# Antibody side chains at the surface of a helix-turn-helix regulator

A proline sits in a loop of the target, a helix-turn-helix transcriptional regulator, just where a strand gives way to a helix. Around it lies a mix of small hydrophobic side chains, glutamates and arginines. This was the site faced by a series of antibody Fv variants.

Target sequence: MKKKEDLPDCPVATTLQILGSKWKLFIIKDLLVRPWRFNELKNDLDGISQKVLTQSLRSMEEDGIIVRREIESRPPKIVEYALSPLGETLRPLIDEMRKWGNYYKTQVTK

Starting antibody: VH: EVQLVQSGAEVKKPGASVKVSCKASGYDFTSSYIHWVRQAPGQGLEWIGGIFVLFSSPRYRRKFQGRVTMTADTSTSTVYMELSSLRSEDTAVYYCTRVNVKQLSFYFDYWGQGTLVTVSS VL: DVQVTQSPSSLSASVGDRVTITCRSSQSLKMINGKNQLSWYLHKPGKAPQLLIYGASNLESGVPDRFSGSGSGTDFTLTISSLQPEDFATYYCLQSLISPLTFGQGTKVEIK

In silico complex, binder last:
Amino acid sequence: MKKKEDLPDCPVATTLQILGSKWKLFIIKDLLVRPWRFNELKNDLDGISQKVLTQSLRSMEEDGIIVRREIESRPPKIVEYALSPLGETLRPLIDEMRKWGNYYKTQVTK
Amino acid sequence: EVQLVQSGAEVKKPGASVKVSCKASGYDFTSSYIHWVRQAPGQGLEWIGGIFVLFSSPRYRRKFQGRVTMTADTSTSTVYMELSSLRSEDTAVYYCTRVNVKQLSFYFDYWGQGTLVTVSS
Amino acid sequence: DVQVTQSPSSLSASVGDRVTITCRSSQSLKMINGKNQLSWYLHKPGKAPQLLIYGASNLESGVPDRFSGSGSGTDFTLTISSLQPEDFATYYCLQSLISPLTFGQGTKVEIK
């Protein structure tokens, strides 16, 4: 868990410390649509290993961006990941990244 | 001192719309996350949704999706909640409240005084 | 959706009594970072709700220390060690782990 005094002075650097993995950004993009189960995320995120997905989800939970919730407690357990209320504030950031990415694709593919 | 001051009571007919304002003072409004909670007569508190002011980014409880709109005006430090297609069951006191995320605990630290909206024919 | 259920729905008590209110969640509210996303509010008719406790156990600044919160995971308790006249009100817990945010149904504390 990151403390205030351990965060960079630069706000952009702070954002990168919390979100600075393409996998974390892709996870947020998916979770902005709906909650997902672990295997659904793994299948959607082409090329991610189970270890990297696990580490990414744990890190994001520790930073308060996502929550892990138990839909069915009796075996077999059903567990979903969702954005926390704090994590939901990231939607505009992801939307602006998508817009800029689309712009860049258009310029490059011409 | 943090304050949230809401607009006055409203009486509306079914099918109309109501727009409640919530003016914030005493802190940096652009960094605020404002939520709305209502209480119908004889009922408990019900969360409606919220708006992250920095990006004018709203989030609504599913039952209100399509009928509620939340906006923010940074020039007046005011958030608005508009509820359309009013029904008698929308009669309630509507509260705005400020989110605080101290040590990653998410909670409501300051509340507006409430706005009574009465929907009757 | 996460449901939170308060017990009791109402109680009668005298000034000076110790009062205990419970809040039970349909799923754990404890995040891996150790934070419990549960807060307690006091609400009197005609007034705005007032925050008492955040993060299950942290007393909000300016709230009297006769209020305390405890519990973790699914079971939480608000305790008033010695009830005062101004404490006759309805109390609500709120889960803020995941949207939609949900309040308990409330516990009305009335004078005996």

All structures and effects described here were computed, and none was confirmed by experiment. Each round made one substitution in the template, meaning the best design up to that point, and was judged against it. Antibody residues are marked HC (heavy chain) or LC (light chain) and numbered sequentially along each chain. Unmarked residues, such as that proline, P85, belong to the target.

## Round 1: LC I98D

LC I98D sent computed binding sharply down. The isoleucine, in CDR-L3, had rested against V67, R69 and A82 on the target's strands, whereas the aspartate variant could not be placed reliably. Even with an arginine nearby, a short, charged side chain was probably a poor cover for valine and alanine.

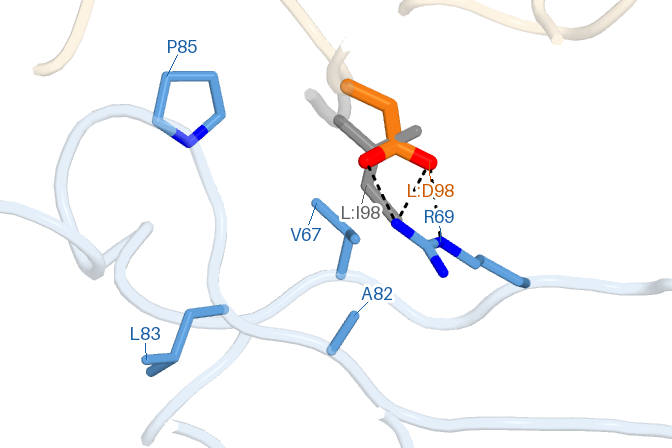
LC I98D near V67, R69 and A82, with the old side chain in gray, the new one in orange and target residues in blue. Throughout, dashed lines are the polar contacts of just the one model drawn; a bond that most other predictions lack is treated as absent in the text.

## Round 2: LC I32K

With LC I32K in CDR-L1, the modelled interaction stayed about as strong, and the template was unchanged. Isoleucine had touched R58, E61 and E62. Lysine kept R58 and E61 but brought its positive charge close to the arginine, while LC I98 slipped away from A82. Attraction to the glutamate may have offset those costs.

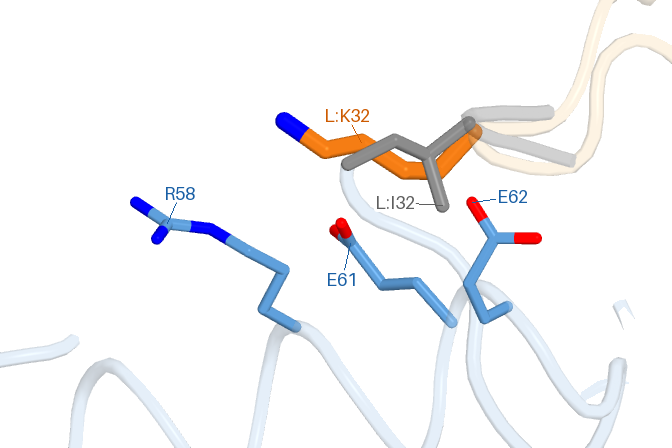
LC I32K beside target residues R58, E61 and E62.

## Round 3: LC I32Y

LC I32Y left computed binding essentially level and was not kept. Like lysine, tyrosine lay against R58 and E61 and gave up E62. Since branched, charged and aromatic side chains fared alike, this position seemed to make few chemical demands.

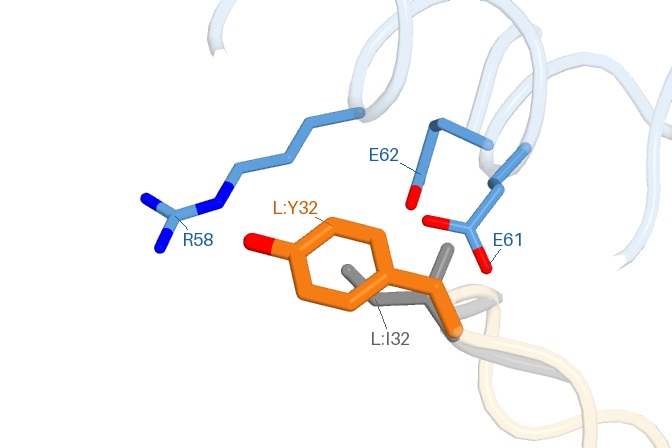
LC I32Y with R58, E61 and E62 of the target.

## Round 4: HC F106S

HC F106S was expected to reduce affinity greatly. This CDR-H3 phenylalanine had packed against P85, and with serine there was no dependable bound arrangement. Aromatic faces pair well with proline rings, and a small hydroxyl side chain presumably left that surface uncovered.

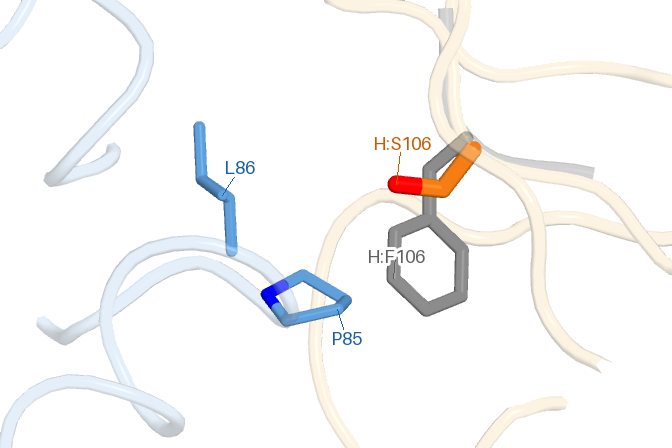
HC F106S next to target residues P85 and L86.

## Round 5: HC L104E

After HC L104E, also in CDR-H3, the modelled interaction got much weaker. Leucine had lain against M1 and D63, but the variant's position on the target was uncertain. A likely explanation is that glutamate both removed a hydrophobic partner for the methionine and set a negative charge beside the aspartate.

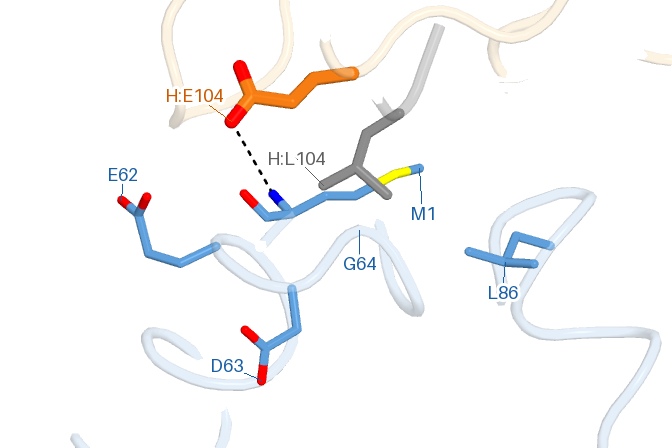
HC L104E among target residues M1, E62, D63, G64 and L86.

## Round 6: HC R59T

HC R59T made little difference to computed binding, so the arginine stayed. From CDR-H2 it had formed a salt bridge with E88, which the shorter threonine only grazed. Salt bridges at a protein surface often earn little, because both charges are also well satisfied by water, and that may have applied here.

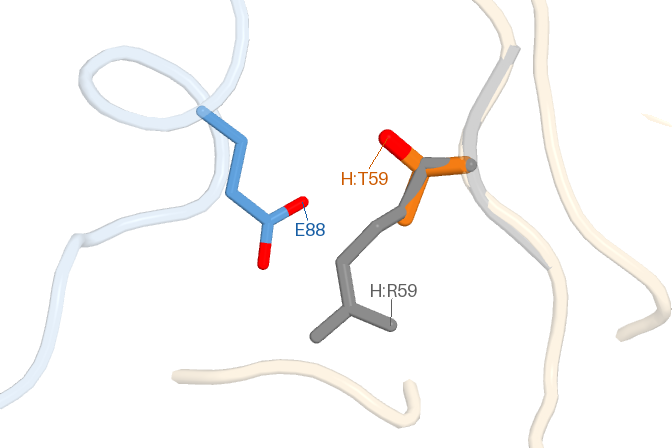
HC R59T opposite the target's E88.

## Round 7: LC S96W

LC S96W in CDR-L3 brought a steep fall in computed binding. Serine had made only glancing contact with P85, and the tryptophan variant yielded no trustworthy complex. A light contact need not mean spare room, and the bulky indole may have crowded the proline or the neighboring antibody loops.

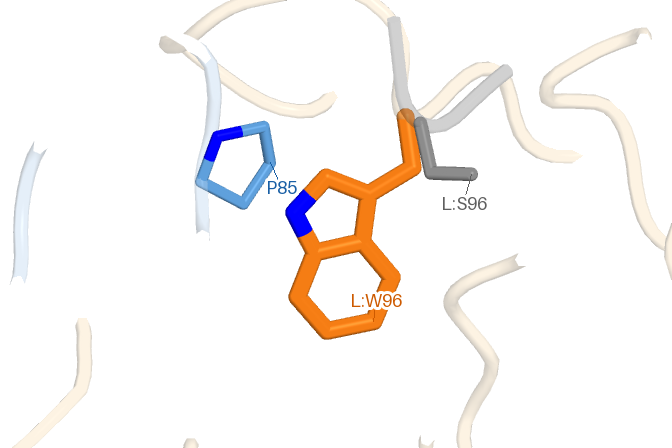
LC S96W alongside the target's P85.

## Round 8: LC I98S

LC I98S was expected to reduce affinity, though less severely than aspartate at the same position. Where isoleucine had covered V67, R69 and A82, serine gave no well-defined binding mode. Together, the two results suggested that losing hydrophobic bulk was costly and that a negative charge added to the cost.

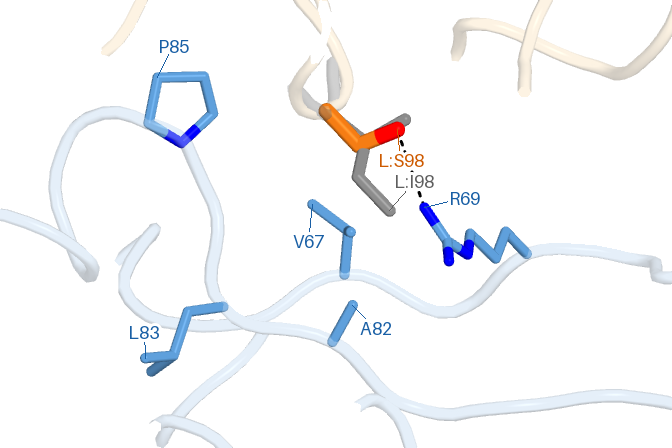
LC I98S facing target residues V67, R69 and A82.

## Round 9: HC F55I

HC F55I made the modelled interaction far weaker. The CDR-H2 phenylalanine had leaned on P92 in a target helix, and the variant was too uncertainly placed for its contacts to be read. Isoleucine branches right beside the backbone, so it may have strained the loop, although this round alone could not separate that effect from loss of the ring.

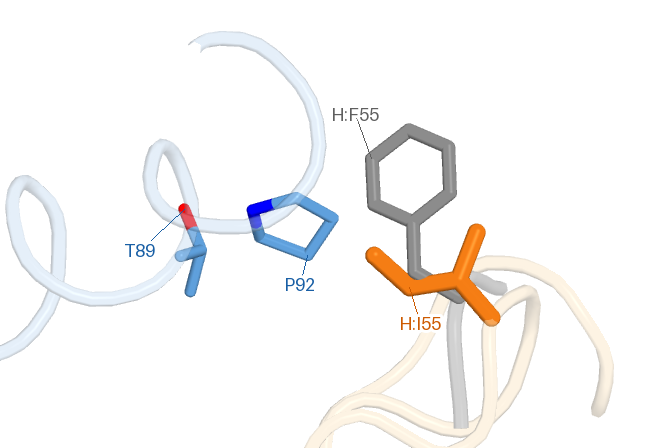
HC F55I near T89 and P92, with the variant laid onto the template's pose.

## Round 10: HC F106L

With HC F106L, computed binding dropped a long way. The phenylalanine's contact with P85 gave way to a complex with no reliable geometry. Leucine is hydrophobic, yet like serine it could not stand in for the ring, which pointed to a need for aromatic shape or reach.

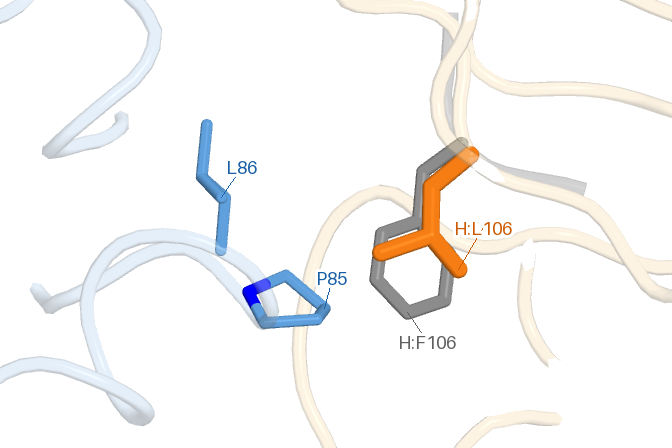
HC F106L with P85 and L86 of the target.

## Round 11: LC N33F

LC N33F in CDR-L1 was expected to cut affinity substantially. Asparagine had nestled against M1 and E62 and hydrogen-bonded to the E62 backbone, while the variant found no convincing placement. A phenylalanine side chain cannot make that bond and may also have been too large. The starting design remained the template.

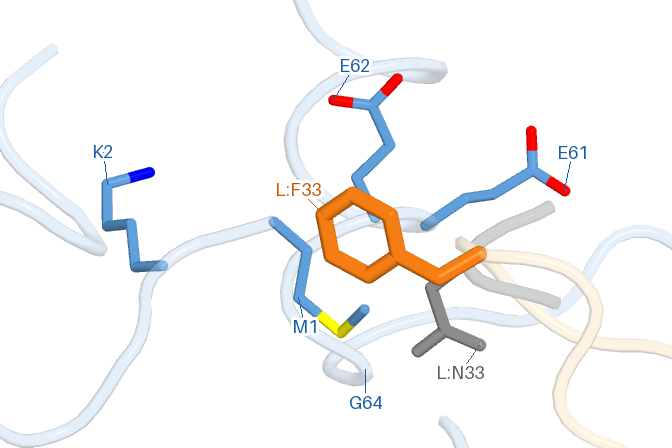
LC N33F near M1, E61 and E62, with the variant superimposed on the template's pose.

## Round 12: LC L97Y

LC L97Y raised computed binding and entered the template. Leucine in this CDR-L3 position had touched only V67. Tyrosine kept that contact, reached R68 and hydrogen-bonded to its backbone, although LC I98 lost touch with A82. The gain plausibly came from preserving hydrophobic packing while supplying a partner for a backbone group on the strand.

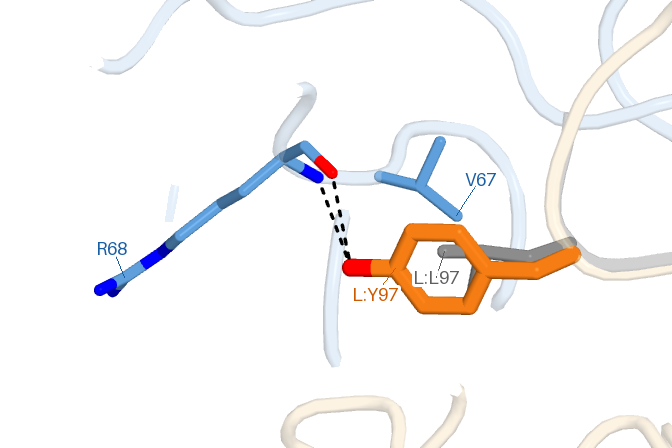
LC L97Y beside target residues V67 and R68.

## Round 13: HC V99F

With HC V99F, the modelled interaction got stronger, and the substitution was carried forward. The CDR-H3 valine had made no consistent contact with the target. Phenylalanine extended to P85, and HC F106 picked up a contact with S84. The longer side chain apparently filled unused space, giving the proline another aromatic neighbor.

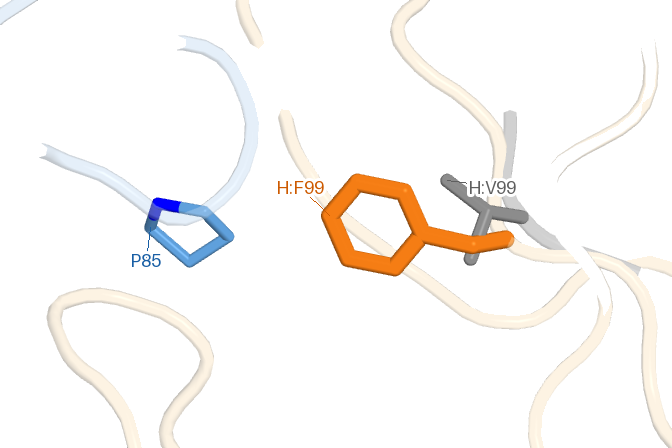
HC V99F and the target's P85.

## Round 14: HC F55G

HC F55G was expected to enhance affinity, and it joined the template. Glycine scarcely brushed P92, where phenylalanine had packed, but HC Y33 in CDR-H1 gained a hydrogen bond to E88.

The ring was therefore dispensable, at least in this template. Glycine allows backbone angles that isoleucine strongly resists, so loop shape could account for both this result and round 9. That reading is tentative, because the template had changed in between.

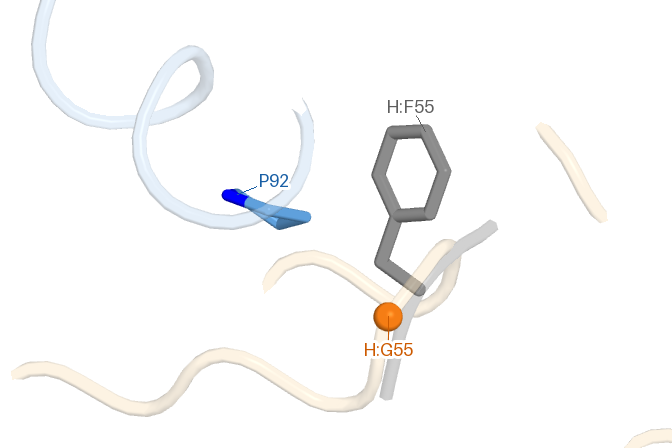
HC F55G next to the target's P92.

## Round 15: HC R59Y

HC R59Y held computed binding roughly steady and was not adopted. In this template the arginine lay against E88 without a salt bridge, and tyrosine did the same. As with threonine earlier, a positive charge seemed unnecessary here.

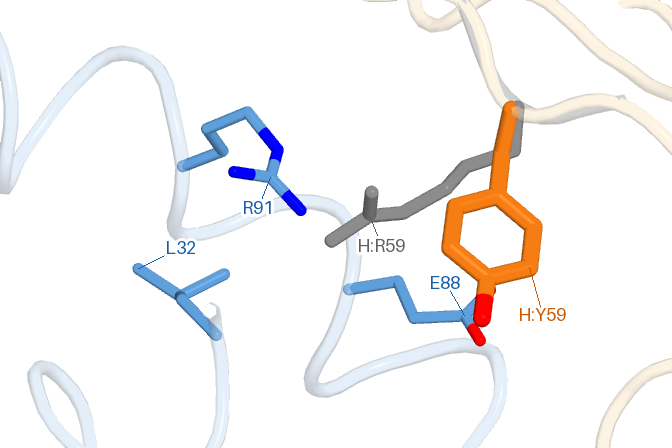
HC R59Y with target residues L32, E88 and R91.

## Round 16: LC I98L

After LC I98L, expected affinity was about the same, so the template kept isoleucine. That residue had by now regained A82 alongside V67 and R69. Leucine held V67 and R69 but missed A82, while LC Q27 gained a contact with E70. Set against aspartate and serine, this suggested that hydrophobic bulk mattered more than exact branching.

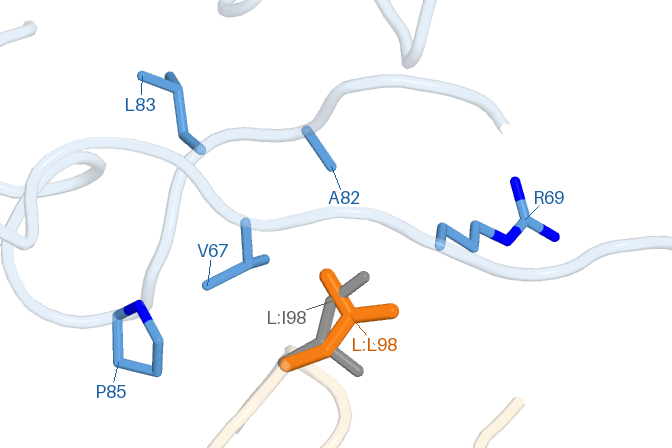
LC I98L against target residues V67, R69 and A82.

## The resulting design

The best design of the series combined LC L97Y with HC F55G/V99F. Its computed binding was far stronger than that of the start, and its interface was predicted with confidence.

Final antibody: VH: EVQLVQSGAEVKKPGASVKVSCKASGYDFTSSYIHWVRQAPGQGLEWIGGIFVLGSSPRYRRKFQGRVTMTADTSTSTVYMELSSLRSEDTAVYYCTRFNVKQLSFYFDYWGQGTLVTVSS VL: DVQVTQSPSSLSASVGDRVTITCRSSQSLKMINGKNQLSWYLHKPGKAPQLLIYGASNLESGVPDRFSGSGSGTDFTLTISSLQPEDFATYYCLQSYISPLTFGQGTKVEIK

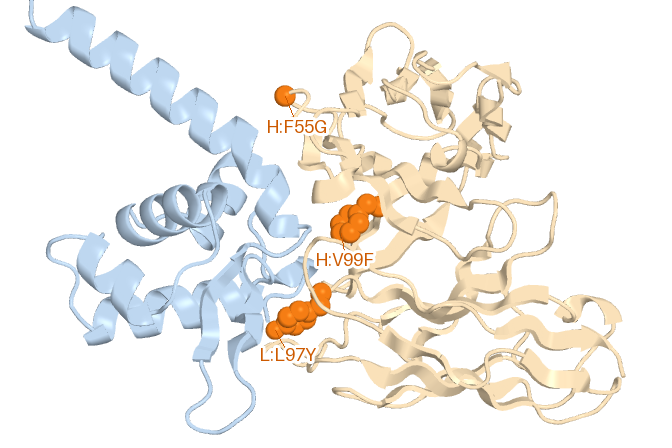
The whole final complex, with the target in pale blue, the antibody in pale orange and side chains that differ from the start as orange spheres.

## What this target wants from a binder

Around P85, the predictions favor aromatic rings, with phenylalanine at both HC 99 and HC 106. Along the strand from V67 to R69, they favor isoleucine or leucine at LC 98 and a tyrosine at LC 97 that can both pack and bond to the backbone. Near M1, E62 and D63, they prefer leucine at HC 104 and a hydrogen-bonding asparagine at LC 33.

Beside the helix bearing E88 and P92, glycine was the preferred residue at HC 55, with HC Y33 and LC S99 hydrogen-bonding to E88 in the final model. LC 32 and HC 59 tolerated every replacement tried, despite facing charged residues.

The predictions argue against acidic side chains at LC 98 and HC 104, serine at LC 98, and loss of the ring at HC 106. They also disfavor isoleucine at HC 55 and large aromatics at LC 33 or LC 96. Added bulk raised computed binding where it reached new target surface while preserving what the smaller residue already did.